Side-chain edits to a minibinder against a DUF1643 domain-containing protein

A tryptophan on a beta strand marked the binding site of the target, a DUF1643 domain-containing protein from Gammaproteobacteria. The site also held several arginines and a largely polar loop.

Target sequence: MRNQRQTKARLPTTVLSVNKGLSAPVRGQAGFSRCRRYRYWLRRDWDRALPQCAFIGLNPSTADAQTDDPTLRRCMGFARQWGYGSLLLVNLFGFRATDPAALSTVSDPVGPGANHWLRRAAAESPLLVAAWGNGGQLFERATRVAHLIHNAQCLGVTAQGMPRHPLYCPKRSRLIPYRPPS

Starting minibinder, 64 residues: SYDYDYFVVDYDEKTGEFKVSLRGHSVTPRGMNEIDEAFDELMDLYDYLFGDDEDDDDDEEEEE

Predicted structure:
Amino acid sequence: MRNQRQTKARLPTTVLSVNKGLSAPVRGQAGFSRCRRYRYWLRRDWDRALPQCAFIGLNPSTADAQTDDPTLRRCMGFARQWGYGSLLLVNLFGFRATDPAALSTVSDPVGPGANHWLRRAAAESPLLVAAWGNGGQLFERATRVAHLIHNAQCLGVTAQGMPRHPLYCPKRSRLIPYRPPS
Amino acid sequence: SYDYDYFVVDYDEKTGEFKVSLRGHSVTPRGMNEIDEAFDELMDLYDYLFGDDEDDDDDEEEEE
Repeated sequence: MRNQRQTKARLPTTVLSVNKGLSAPVRGQAGFSRCRRYRYWLRRDWDRALPQCAFIGLNPSTADAQTDDPTLRRCMGFARQWGYGSLLLVNLFGFRATDPAALSTVSDPVGPGANHWLRRAAAESPLLVAAWGNGGQLFERATRVAHLIHNAQCLGVTAQGMPRHPLYCPKRSRLIPYRPPS
Repeated sequence: SYDYDYFVVDYDEKTGEFKVSLRGHSVTPRGMNEIDEAFDELMDLYDYLFGDDEDDDDDEEEEE
């Protein structure tokens, strides 16, 4: 109630929405499976006039429609720096876990929607960044999805040939083509 | 299937509003503490409207 009385007093956001060229507030979205144990995608939008950047992570952790985690904040930072207006985050594995070790113990760490969202990210995003780290070797997952993400780029490659996780990349890292395992 | 059934949670930082949606149907929880209830409400509605293939016959009443 009290926040409702003050909504008009925060008119800068509303005015920004009406005036073209002004930044809109961040809007968040997240897509979850029916059982809620999988999060297939997450979006942040801050400028509808600019294109979408997509990142492919290992698996979802704590971020949701409202809450950001350090990985998501880093990905948004890259996307903003590169001139993009929205971030789409998808994952190799759809299963929600803060500790990736859980992926090796659950019956279906991928989930039925994960490949669908990899295809959508690749189709809808002018820039697609592979960023899942060494965990992508689990169950040969990186190999299994290679045909879905043929135009992906990355911020660097680990000693094991996997695309580097965003938190382990310098802020000034450059994009290079991702070479999927054969 | 044609689409994977999944929930979309929307949050608008400007208004502080949440919306939870499943296949075009939505509810507006007042905050994160009501998100689980919103999921349950939409799941019940979805099962009522769309169910599995056997449930479609009940819902449609053989309209031919």

All structures and effects on binding described here came from a structure prediction model, and none was measured in a laboratory. In the starting complex, the binder's first strand paired with a target strand through backbone hydrogen bonds, joining binder F7, V9 and Y11 to target F32, A30 and G28, respectively. Binder Y6 and V8 lay against the tryptophan, W41, while the binder's helix faced target R34 and R36. In each round, a script made an edit to the best design so far, called the incumbent.

In round 1, E60Y was predicted to leave binding essentially unchanged, and the starting design remained the incumbent. Neither glutamate nor tyrosine at this loop position made lasting contact with the target, although the binder's modelled placement shifted.

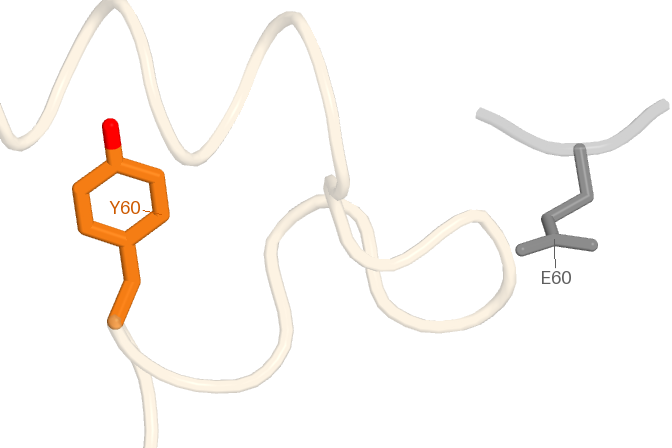
Binder edit E60Y, with the old side chain in gray and the new in orange; target residues, blue in close-ups, are too distant to appear. The close-ups each come from a single predicted structure, whose polar contacts are dashed; only those that persist from model to model count as bonds in the text.

Round 2 tested D10E, which was predicted to bind about as well and was not kept. In the first strand, aspartate had formed a salt bridge with target R27 and both touched and hydrogen-bonded to target Q29. The longer glutamate retained only the Q29 contacts as the pose shifted, suggesting that the salt bridge was dispensable.

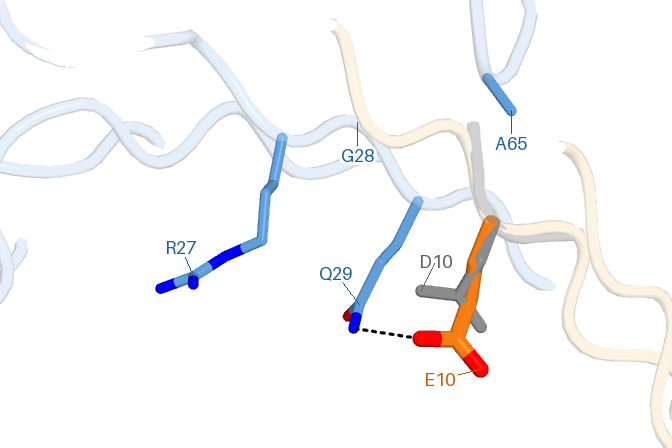
Binder edit D10E beside target R27, G28, Q29 and A65.

K14A, in round 3, had no appreciable predicted effect on binding and was set aside. Alanine rested against target P25 as the loop lysine had, so that contact apparently needed neither length nor charge. The binder also moved, and its Y6 lost contact with target G31, W41 and W117 at no evident net cost.

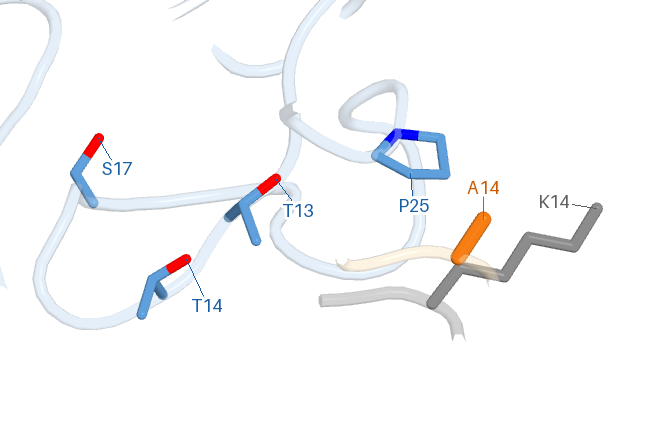
Binder edit K14A with target T13, T14, S17 and P25.

In round 4, Y11Q was predicted to impair binding and was rejected. The strand tyrosine had lain against target A65 and Q66 while its backbone bonded to target G28. The variant could not be placed reliably, leaving its contacts unknown. A flexible, polar glutamine may have been a poor substitute for the broad face of a ring.

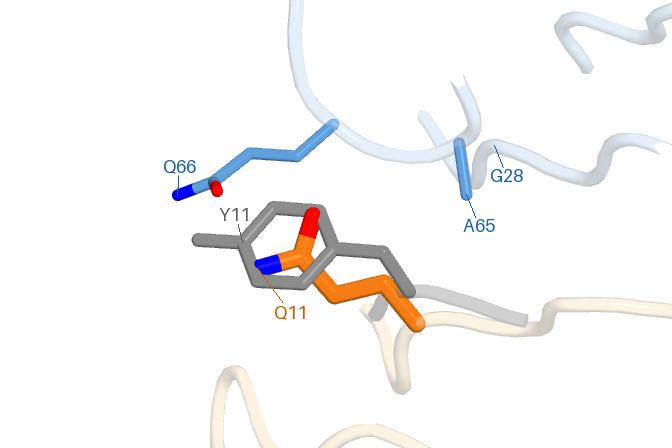
Binder edit Y11Q with target G28, A65 and Q66.

Round 5 introduced E13Y, which was predicted to stabilize the complex and gave a new incumbent. The loop glutamate had offered only a backbone hydrogen bond to target V26. Tyrosine preserved that bond, packed against target P25, V26 and R27, and hydrogen-bonded to target R44. The gain plausibly arose because tyrosine combines a ring that can cover a surface with a hydroxyl that can reach a polar partner.

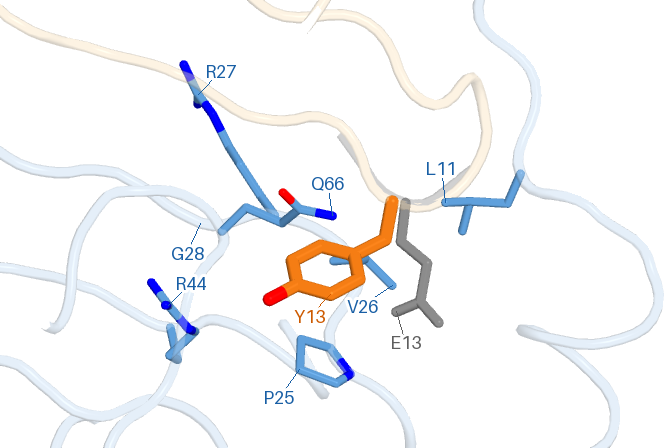
Binder edit E13Y among target residues including P25, V26, R27 and R44.

The M43F variant of round 6 was predicted to bind worse and was discarded. The helix methionine had only grazed target R34, whereas phenylalanine pressed against it. The pose shifted, and binder D36 gained a salt bridge with target R36. These added contacts did not explain the decline.

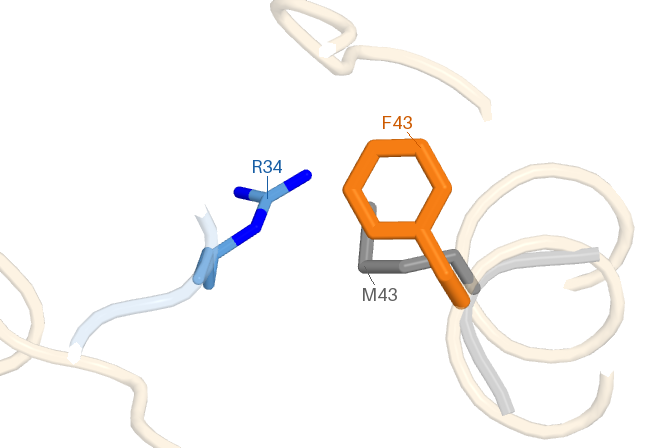
Binder edit M43F next to target R34.

With V8I in round 7, predicted binding stayed much the same, and valine was retained. Both branched side chains reached from the first strand to target W41, so the extra carbon of isoleucine seemed to fit without adding anything useful.

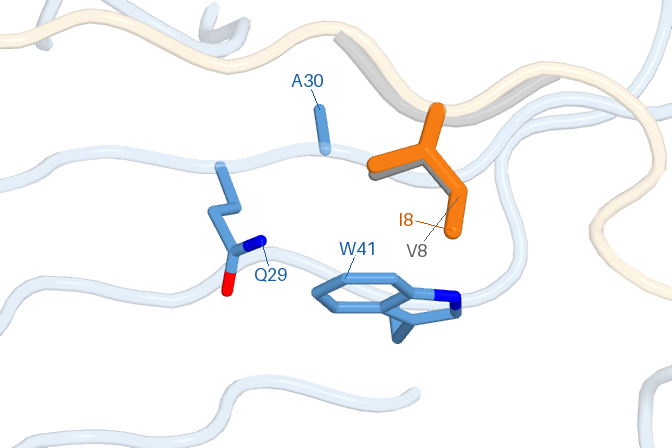
Binder edit V8I with target Q29, A30 and W41.

Round 8 brought Y4A, which was predicted neither to improve nor to impair binding and was not adopted. In the incumbent, this loop tyrosine touched target Y40 and G113, whereas alanine had no persistent partner. The ring's contacts therefore appeared to contribute little.

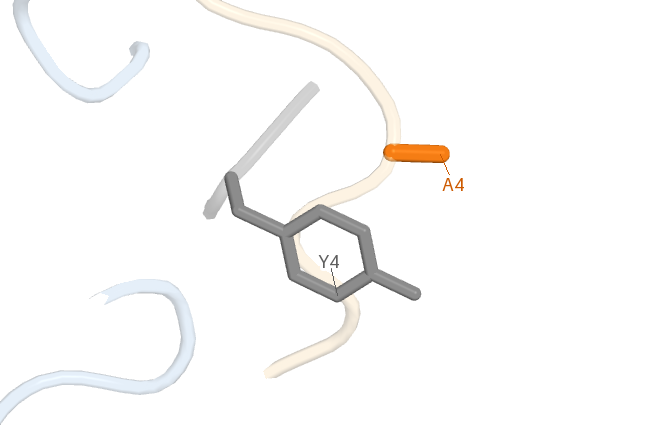
Binder edit Y4A, with no target residue near enough to draw.

In round 9, Y4P made no clear difference to predicted binding, and the incumbent stood. Proline also gave up target Y40 and G113, and binder M32 lost its contact with target D64. Together, the two replacements suggested that position 4 was permissive.

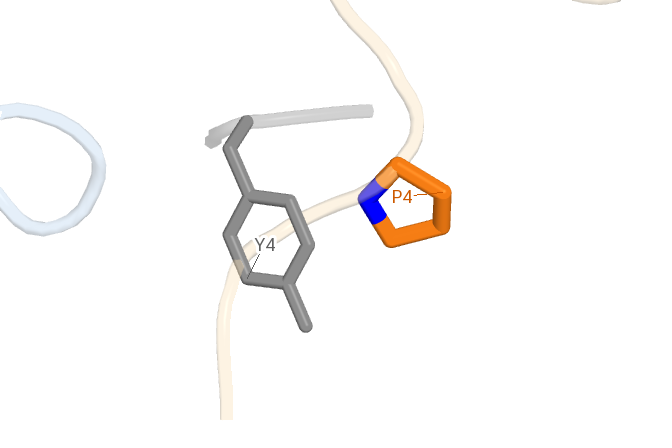
Binder edit Y4P, with no target residue within drawing range.

T15P, in round 10, was predicted to destabilize the complex severely and was dropped. The threonine had no regular target contact, and the variant yielded no dependable pose, so the loss of a direct interaction could not explain the result. Proline restricts the backbone and may have distorted the loop that presented binder Y13.

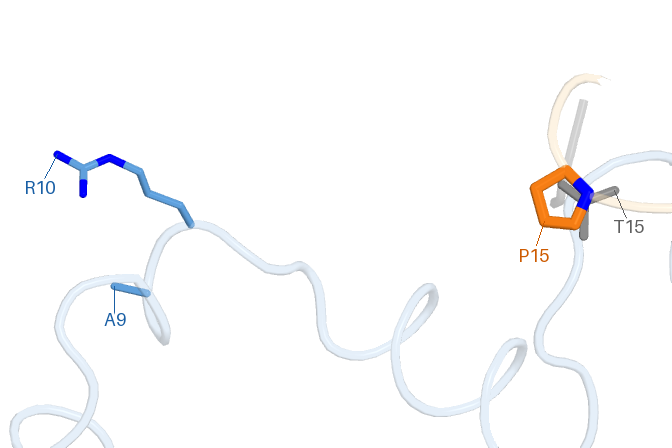
Binder edit T15P near target A9 and R10.

Round 11 examined Y11F, which was predicted to bind comparably and was not carried forward. Phenylalanine preserved the backbone bond to target G28 and the packing against target A65 and Q66. Set beside Y11Q, this implied that the aromatic ring mattered here and the hydroxyl did not.

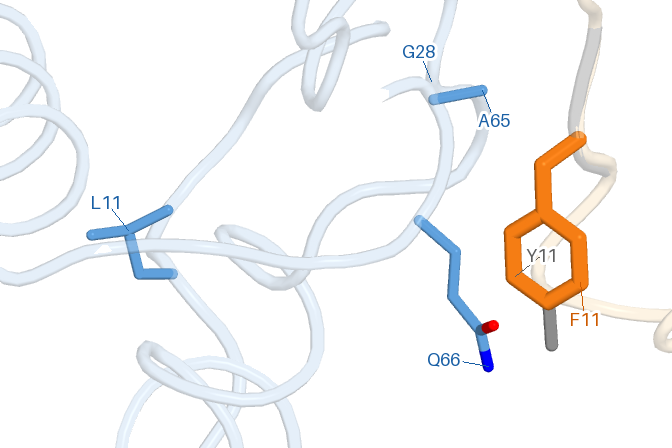
Binder edit Y11F with target L11, G28, A65 and Q66.

In round 12, D10P was predicted to impair binding greatly and was rejected. Aspartate had engaged target R27 and Q29, but no trustworthy placement emerged for the proline variant. Because D10E had lost the salt bridge harmlessly, a likelier cause was disruption of the pairing strand by proline, which lacks an amide hydrogen. Loss of the Q29 contacts may also have contributed.

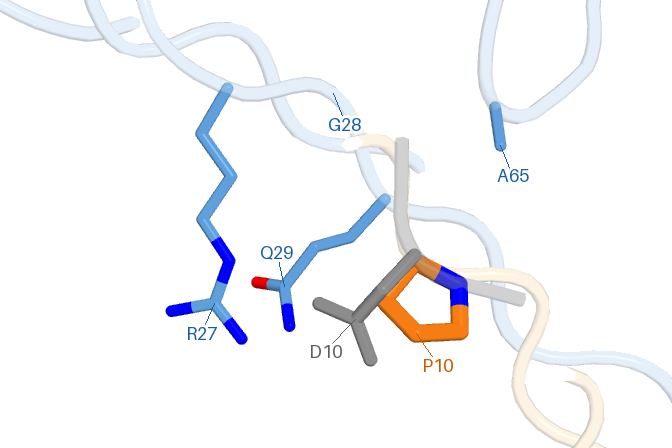
Binder edit D10P with target R27, G28, Q29 and A65.

D58V, in round 13, left the predicted stability of the complex about level and was not kept. Neither residue engaged the target consistently from this position in the binder's acidic tail, echoing E60Y.

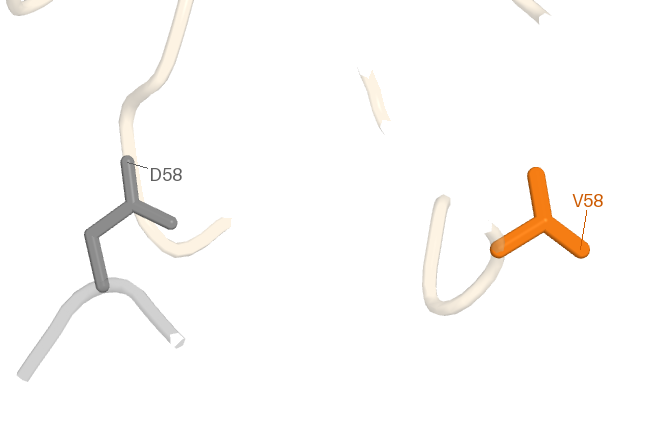
Binder edit D58V, with no target residue close enough to show.

In round 14, M32K was predicted to improve binding, and it joined E13Y in the incumbent. The loop methionine had rested against target D64 and Q66. Lysine instead formed a salt bridge with D64 and a hydrogen bond to target T67, and its charged tip probably suited this polar loop better. The gain came despite two losses elsewhere: the backbone hydrogen bond between binder D36 and target R36, and the contact of binder F39 with target F32.

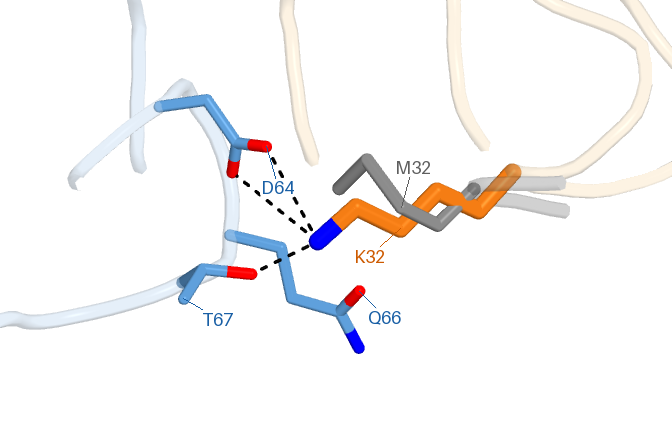
Binder edit M32K beside target D64, Q66 and T67.

Round 15 tested F39M, which was predicted to bind better and became the incumbent. Both side chains leaned from the helix onto target R36, but with methionine, binder D36 recovered its backbone hydrogen bond to that arginine. The more flexible side chain may have let the helix settle more favorably.

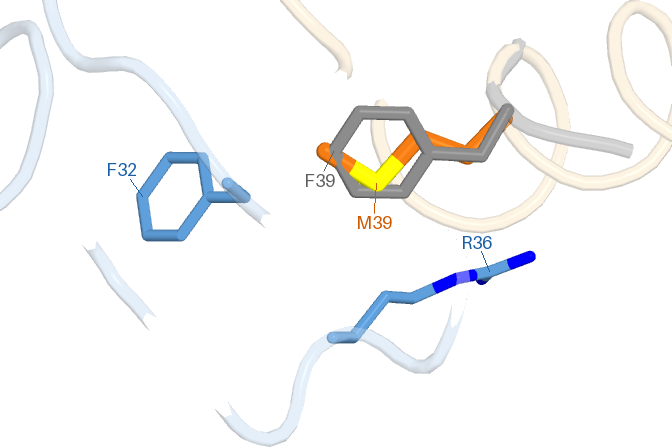
Binder edit F39M with target F32 and R36.

The best design overall carried E13Y/M32K/F39M. It was predicted to bind far better than the starting design, and its interface was modelled with confidence.

Final sequence: SYDYDYFVVDYDYKTGEFKVSLRGHSVTPRGKNEIDEAMDELMDLYDYLFGDDEDDDDDEEEEE

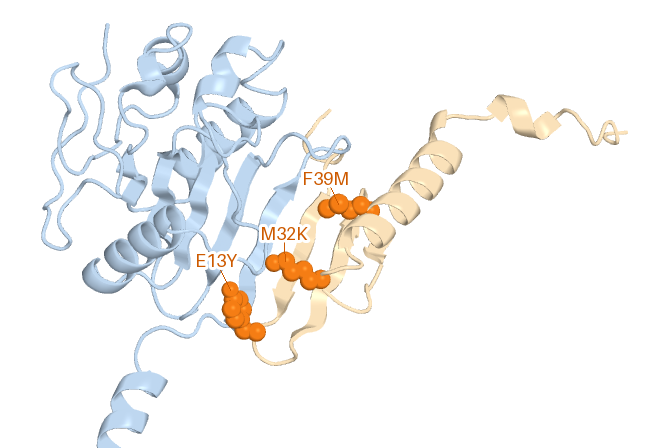
The whole final complex, with the target in pale blue, the binder in pale orange and side chains that differ from the start as orange spheres.

Taken together, the predictions favored a binder that paired its backbone with target V26, G28, A30 and F32 through positions 13, 11, 9 and 7. Along that stretch, they favored tyrosine at 13 to cover target P25 to R27 and reach R44, and an aromatic ring at 11 against target A65 and Q66. Valine or isoleucine served at 8 against target W41, as did either acidic residue at 10. Beyond the strand, they preferred lysine at 32 opposite target D64 and methionine over phenylalanine at both 39 and 43, while binder D36 and D40, never edited, formed salt bridges with target R36. The edits tried at binder positions 4, 14, 58 and 60 mattered little. The predictions argued against glutamine at 11 and, most strongly, against proline at 10 in the pairing strand or at 15 in the loop that followed it.